Side-chain swaps in a minibinder against the KH domain of yeast SCP160

The binder covered a surface of the KH domain of Saccharomyces cerevisiae protein SCP160 made up of an exposed helix, the glycine-containing loop after it, a neighbouring strand and a further loop leading into a short helix. All structures and outcomes described here were computed, and none was checked by experiment.

Target sequence: GHKMVINVPAEHVPRIIGKNGDNINDIRAEYGVEMDFLQKSTDPKAQETGEVELEITGSRQNIKDAAKRV

Starting sequence of the 79-residue helical binder: SMLPYIFLEFYKYVREGKGPSEVIKLSEEDIVLYLKNNPNLTEEEFMKNMLEIFDFVGVKPGEEDKEKLRKIYRKVRSQ

Modelled complex:
Amino acid sequence: GHKMVINVPAEHVPRIIGKNGDNINDIRAEYGVEMDFLQKSTDPKAQETGEVELEITGSRQNIKDAAKRV
Amino acid sequence: SMLPYIFLEFYKYVREGKGPSEVIKLSEEDIVLYLKNNPNLTEEEFMKNMLEIFDFVGVKPGEEDKEKLRKIYRKVRSQ
């Protein structure tokens, strides 16, 4: 499969994950992708930019579709 | 705010199957940094914020877990 990394604002992470992971699991299941946040909370660059990295893994088209939902 | 970063740490450990005691232990460095960056945060505000994150990520800390959190708060503020 393919991998794509996007930056998302840290304050959007709870919405992207959803309570009990409901939203991120729905995206994983609907598009057949894996989604992993790459950021360590102690990383000073993450805290300076206010963003975290989200890695999406799957087919090229599935990644494209999943990214639109984020 | 550093709160979303604490949320992300808790979520990642819970996804690995860690219970609340281990989540607190593994996140302690991050919690200490959060407290140091927020010197005006009261113990009860801190507890409310931590418990809301646990609720959101779907684990229920016990009284011993809550006491661990209070001890971290008190240790940081005693310095």
């Amino acid at each position: 499969g393919h991998k794509m990394v996007i930056n998302v604002p840290a304050e959007h992470v709870p919405r992207i994950i959803g309570k009990n992971g409901d939203n991120i699991n729905d995206i994983r299941a609907e598009y057949g992708v894996e989604m992993d946040f790459l950021q360590k909370s102690t990383d000073p660059k993450a805290q300076e930019t206010g963003e975290v990295e989200l890695e999406i893994t799957g087919s090229r088209q599935n990644i494209k579709d999943a990214a639109k939902r984020v | 705010s550093m709160l979303p970063y604490i949320f992300l740490e808790f979520y990642k450990y819970v996804r690995e199957g860690k219970g609340p005691s281990e989540v607190i232990k593994l996140s302690e460095e991050d919690i200490v940094l959060y407290l140091k960056n927020n010197p005006n945060l009261t113990e009860e505000e801190f507890m409310k914020n931590m418990l809301e994150i646990f609720d959101f990520v779907g684990v229920k800390p016990g009284e011993e877990d809550k006491e661990k959190l209070r001890k971290i708060y008190r240790k940081v503020r005693s310095q």

Each step made one or more swaps in the reference, meaning the best design up to that point, and was compared with it.

Step 1 combined Tyr5 to Phe with Asp30 to Ile, giving a better predicted binder that became the reference. In the binder's first helix, Phe5 lost the tyrosine's hydrogen bond to the backbone of target Ala46 but packed against that residue, as well as Ala10, Ser41, Gln47 and Val52 as before. In the second helix, Ile30 traded a hydrogen bond to target Ser41 for packing on Ser41 and Thr42. Elsewhere, binder Glu9 and Tyr11 gained hydrogen bonds to target Ser41 and Arg28, respectively. Nonpolar contact may suit this patch, though neither swap could be credited alone.

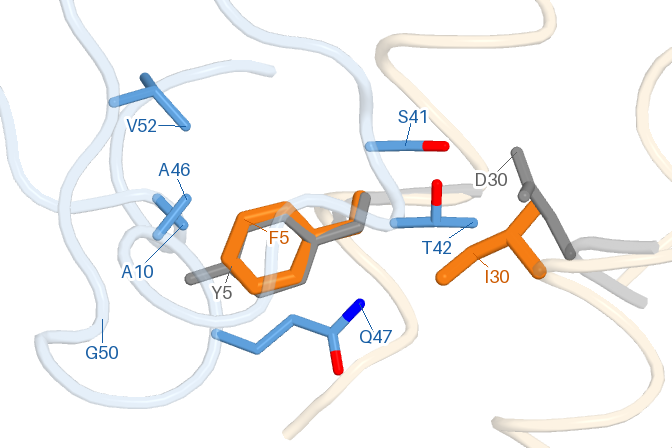
Tyr5 to Phe and Asp30 to Ile near target Ala10, Ser41, Thr42, Ala46 and Val52, with old side chains gray, new ones orange and target residues blue. Dashes in these pictures mark polar contacts in a single prediction; the text counts only contacts that most of the models share.

In step 2, Phe56 to Val made for a poorer predicted binder. From the third helix, the ring had rested on target Pro14, Gly18 and Lys19. Valine kept only the backbone hydrogen bond to Asn20 and was probably too short to cover this loop. The bond from binder Tyr11 to target Arg28 also disappeared.

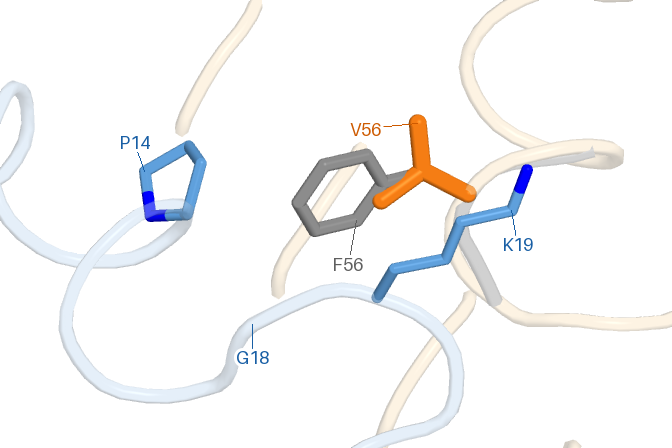
Phe56 to Val beside target Pro14, Gly18 and Lys19.

Pro4 to Ala, in step 3, yielded a poorer predicted binder. Near the start of the first helix, proline had touched target Ala10 and Glu11, whereas alanine reached only Ala10, and binder Tyr11 again lost its bond to target Arg28. Proline fits well in a helix's first turn and may have supplied both rigidity and contact area.

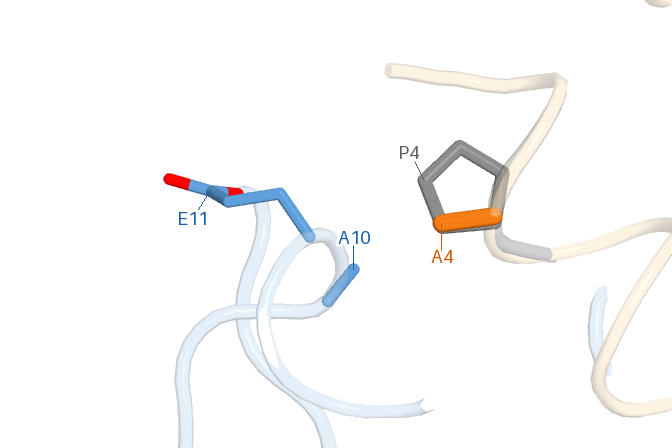
Pro4 to Ala beside target Ala10 and Glu11.

With Phe7 to Tyr in step 4, the design was a better predicted binder and replaced the reference. Phenylalanine had packed on target Val13, Pro14 and Ile17, while tyrosine kept only Pro14, and binder Phe56 now reached Ile17. The two rings may have shared the target helix more favorably, but the contacts did not clearly explain the gain.

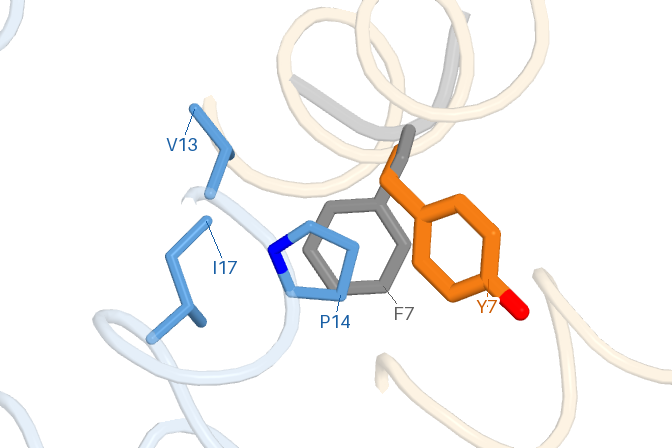
Phe7 to Tyr against target Val13, Pro14 and Ile17.

Step 5, Arg15 to Pro, produced a much poorer predicted binder. The arginine had formed a salt bridge with target Asp36 while lying near the like-charged Arg28, and proline made no lasting contact. Proline lacks the amide hydrogen needed this far into a helix, so it may have strained the binder's first helix.

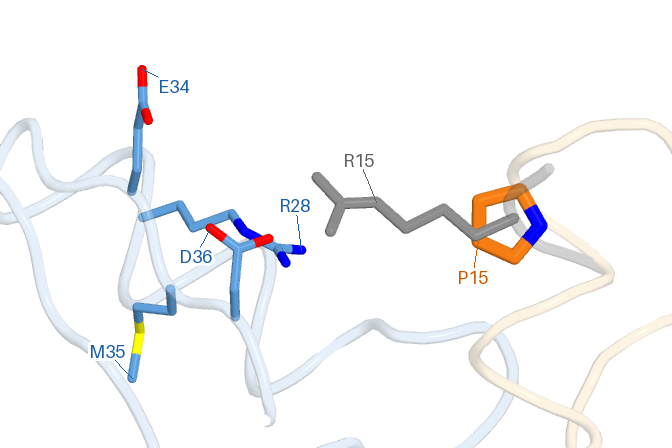
Arg15 to Pro near target Arg28, Glu34 and Asp36.

Step 6 paired Tyr7 to Gln with Leu8 to Met, and the result was a poorer predicted binder. Gln7 still touched target Pro14. Met8, also in the first helix, kept leucine's contacts with target Val13 and Phe37 and extended to Ser41 and Val52. Binder Lys12 and Arg15 added polar links to target Gln39 and Glu34, respectively. The lost ring or methionine's flexibility could have outweighed these additions.

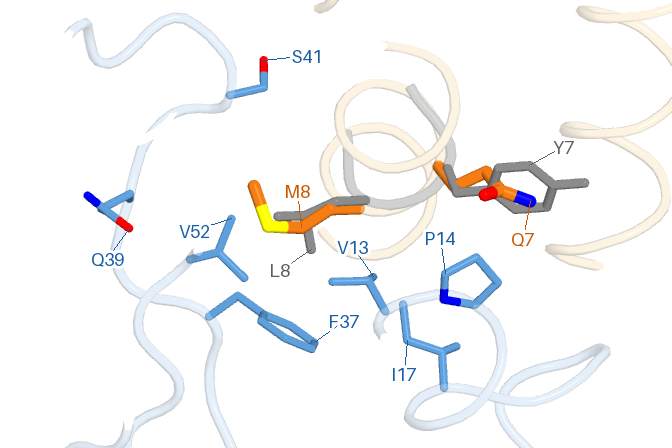
Tyr7 to Gln and Leu8 to Met near target Val13, Pro14, Phe37, Ser41 and Val52.

Phe5 to Tyr and Lys12 to Trp, made together in step 7, gave a far poorer predicted binder. Tyr5 recovered its hydrogen bond to the backbone of target Ala46 but no longer packed on Gln47. Trp12 lay against target Gln39 and Lys40, without lysine's hydrogen bond to the Phe37 backbone. An exposed strand edge may prefer a slender donor to a bulky ring, although the two effects were not separated.

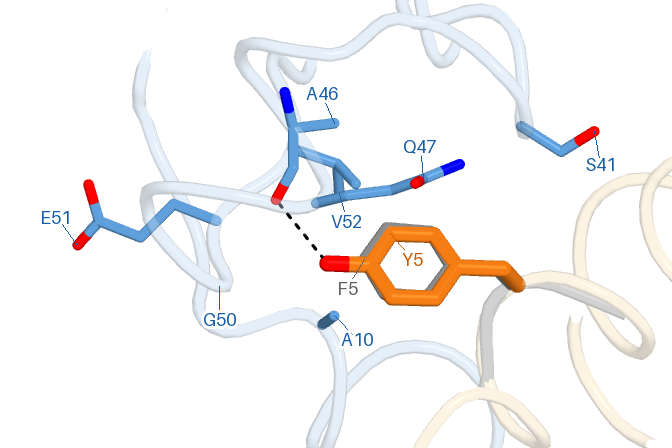
Phe5 to Tyr among target Ala10, Ser41, Ala46, Gln47 and Val52.

After Glu9 to Phe in step 8, the design was a comparable predicted binder, and the reference stayed. Glutamate had touched and hydrogen-bonded to target Ser41, whereas the ring spread over Gln39, Lys40 and Ser41. Binder Leu8 and Lys12 gained contact with target Gln39, but Phe5 lost target Ser41 and Ile30 lost Thr42. Gains and losses along this loop apparently cancelled.

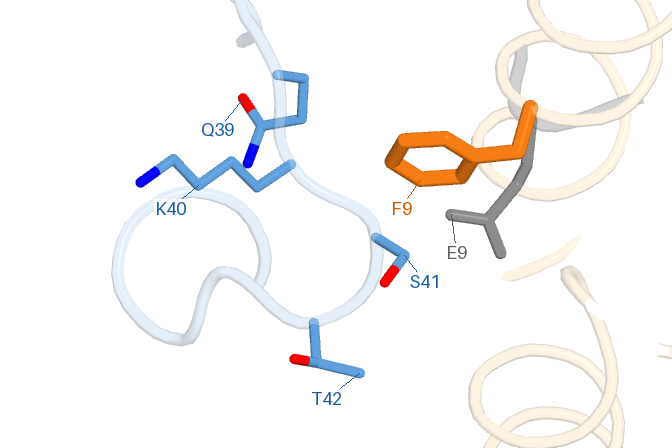
Glu9 to Phe along target Gln39, Lys40, Ser41 and Thr42.

In step 9, Leu8 to Asn left a much poorer predicted binder. Asparagine touched target Val13 and Phe37, just as leucine had, and binder Arg15 gained a salt bridge to target Glu34. The likely cost lay in chemistry, since an amide placed against hydrophobic side chains gives up water without finding new hydrogen-bond partners.

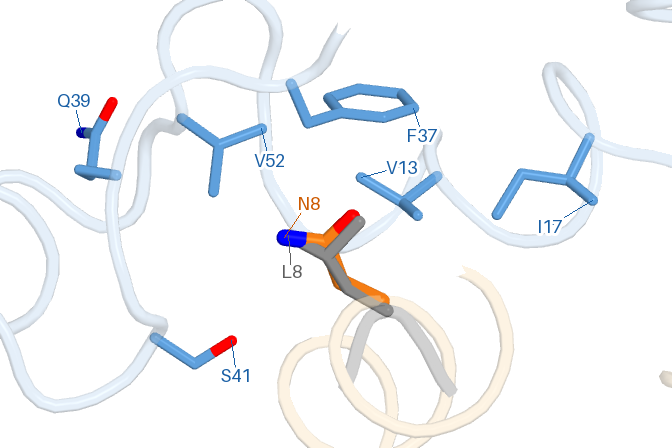
Leu8 to Asn facing target Val13, Ile17 and Phe37.

A poorer predicted binder came from Phe56 to Tyr in step 10. Tyrosine retained the contacts with target Pro14, Gly18, Lys19 and Asn20 and added a hydrogen bond to the Pro14 backbone. It gave up Ile17, however, which binder Tyr7 took over while bonding to the Gly18 backbone. The hydroxyl may have upset the fit of the two rings, and the added hydrogen bonds did not compensate.

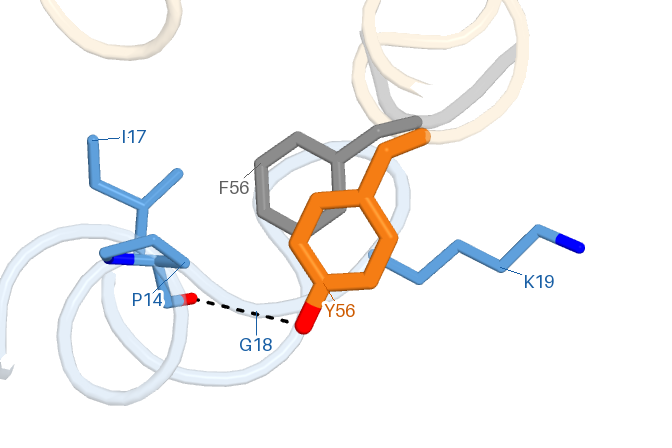
Phe56 to Tyr beside target Pro14, Ile17, Gly18 and Lys19.

Step 11 introduced Leu8 to Tyr, which made a far poorer predicted binder. Beyond target Val13 and Phe37, the ring reached Gln39, Ser41 and Val52 and hydrogen-bonded to the Gln39 backbone, while binder Glu9 stopped packing on target Ser41. The wider reach may have reflected crowding in a hydrophobic site sized for leucine.

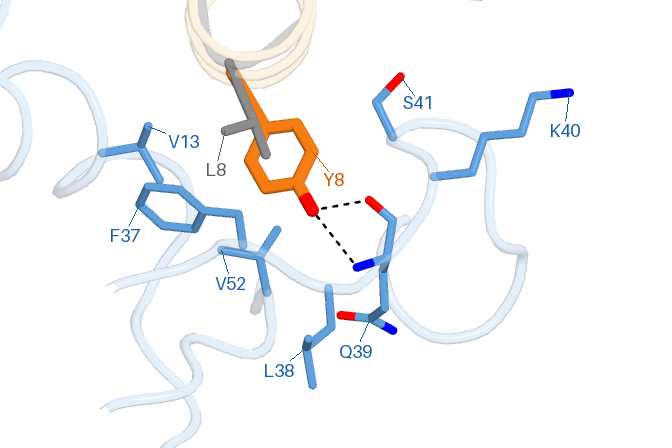
Leu8 to Tyr among target Val13, Phe37, Gln39, Ser41 and Val52.

Arg15 to Gly, in step 12, gave neither a better nor a poorer predicted binder and was not kept. Glycine made no persistent contact, removing both the salt bridge to target Asp36 and the like-charge approach to Arg28, which may have offset each other. Because the side chain was dispensable, the large penalty for proline in step 5 probably arose from the backbone.

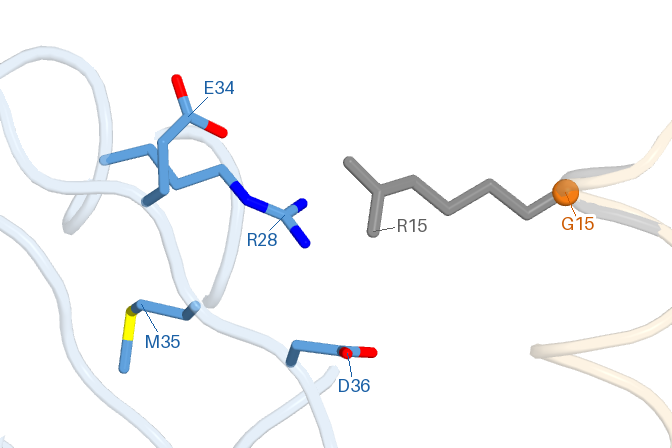
Arg15 to Gly near target Arg28, Glu34 and Asp36.

Step 13, Glu29 to Asn, resulted in a similar predicted binder, leaving the reference in place. From the second helix, glutamate had packed on target Thr42, which the shorter asparagine only grazed. That contact seemed to contribute little.

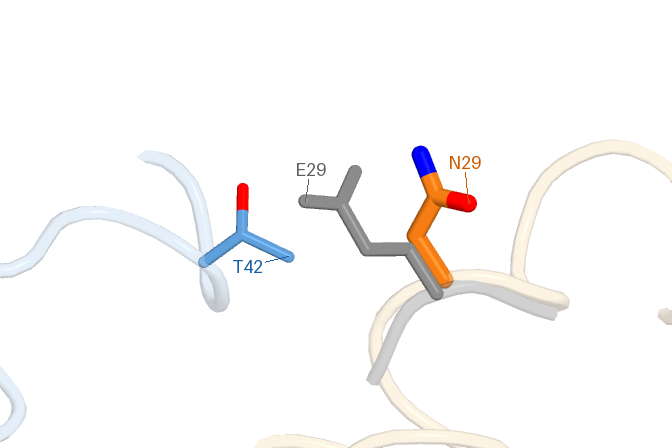
Glu29 to Asn beside target Thr42.

Combining Leu8 to Phe with Glu29 to Ile in step 14 gave a much poorer predicted binder. Leu8 had rested on target Val13 and Phe37, and Glu29 on Thr42, but the new complex could not be placed reliably enough to assign contacts. Given step 11, an oversized ring at position 8 was the likelier cause, though a role for Ile29 could not be excluded.

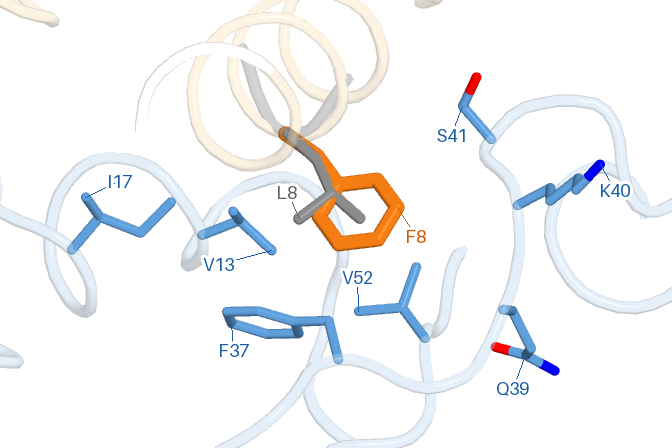
Leu8 to Phe near target Val13, Ile17, Phe37 and Val52.

In step 15, Glu9 to Leu together with Lys12 to Met produced a far poorer predicted binder. The hydrogen bonds to target Ser41 and the Phe37 backbone vanished, and neither new side chain held a stable contact. The binder shifted, taking its Phe5 off target Ser41 and its Glu29 and Ile30 off Thr42. The polar pair may have helped position the helix, and the tolerance of Phe9 in step 8 pointed tentatively to Lys12 as the more important.

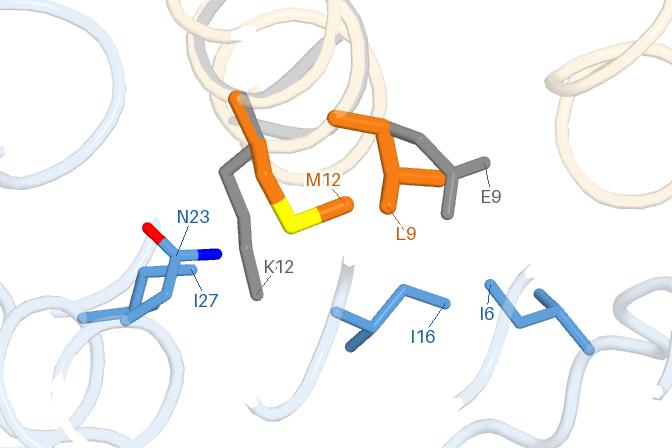
Glu9 to Leu and Lys12 to Met, with the old binder laid onto the new pose and target Ile6, Ile16, Asn23 and Ile27 drawn.

Step 16 joined Met2 to Arg with Leu33 to Glu, and the design was a poorer predicted binder. At the start of the first helix, Arg2 replaced packing on target Gln47 with a hydrogen bond. In the second, Leu33 had brushed target Thr42 and Gln47, whereas Glu33 made no sustained contact, and binder Glu29 also left Thr42. This edge may prefer nonpolar cover, but either swap could have been responsible.

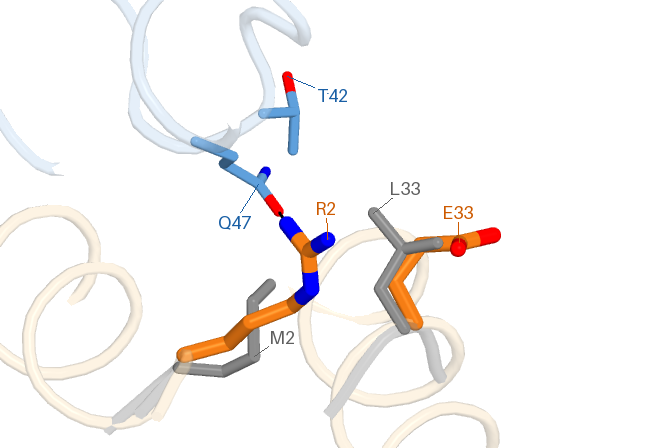
Met2 to Arg and Leu33 to Glu near target Thr42 and Gln47.

Glu29 to Lys, in step 17, gave an essentially equivalent predicted binder and was not adopted. Lysine made only glancing contact with target Thr42, where glutamate had packed. As with asparagine, the result suggested that charge mattered little here.

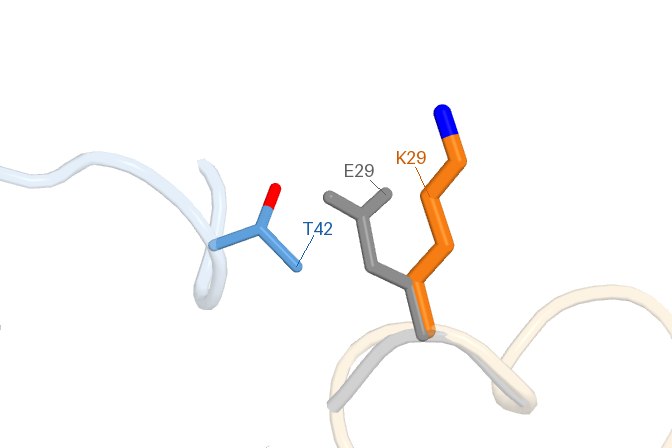
Glu29 to Lys beside target Thr42.

The best design overall was that of step 4, carrying Tyr5 to Phe, Phe7 to Tyr and Asp30 to Ile. It was a far better predicted binder than the starting design, and its interface was modelled with confidence.

Its sequence: SMLPFIYLEFYKYVREGKGPSEVIKLSEEIIVLYLKNNPNLTEEEFMKNMLEIFDFVGVKPGEEDKEKLRKIYRKVRSQ

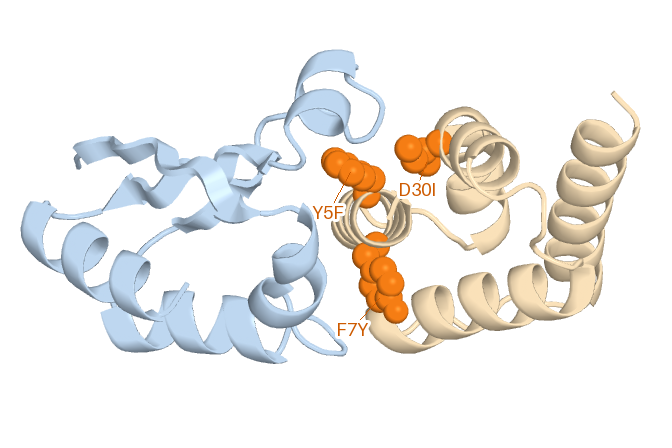
The whole final complex, with the target pale blue, the binder pale orange and the side chains that differ from the start as orange spheres.

Taken together, the predictions favored a closely fitted, largely nonpolar interface carried by the binder's first helix and by Phe56. They preferred leucine at position 8 against target Val13 and Phe37, proline at 4 against Ala10 and Glu11, tyrosine at 7 on Pro14, and phenylalanine at 56 across Pro14, Ile17, Gly18 and Lys19. Phe5 near target Ala46 and Val52 and Ile30 near Thr42 were favored as a pair. Paired swaps also suggested keeping a hydrogen-bond donor such as Lys12 at the backbone of target Phe37, and nonpolar side chains at 2 and 33. Position 29 accepted asparagine or lysine, position 9 phenylalanine and position 15 glycine.

The predictions disfavored polar or aromatic replacements for Leu8, shortening or hydroxylating Phe56, and proline at position 15. Extra contacts alone did not make a better predicted binder when a side chain's size or polarity seemed ill suited to its site.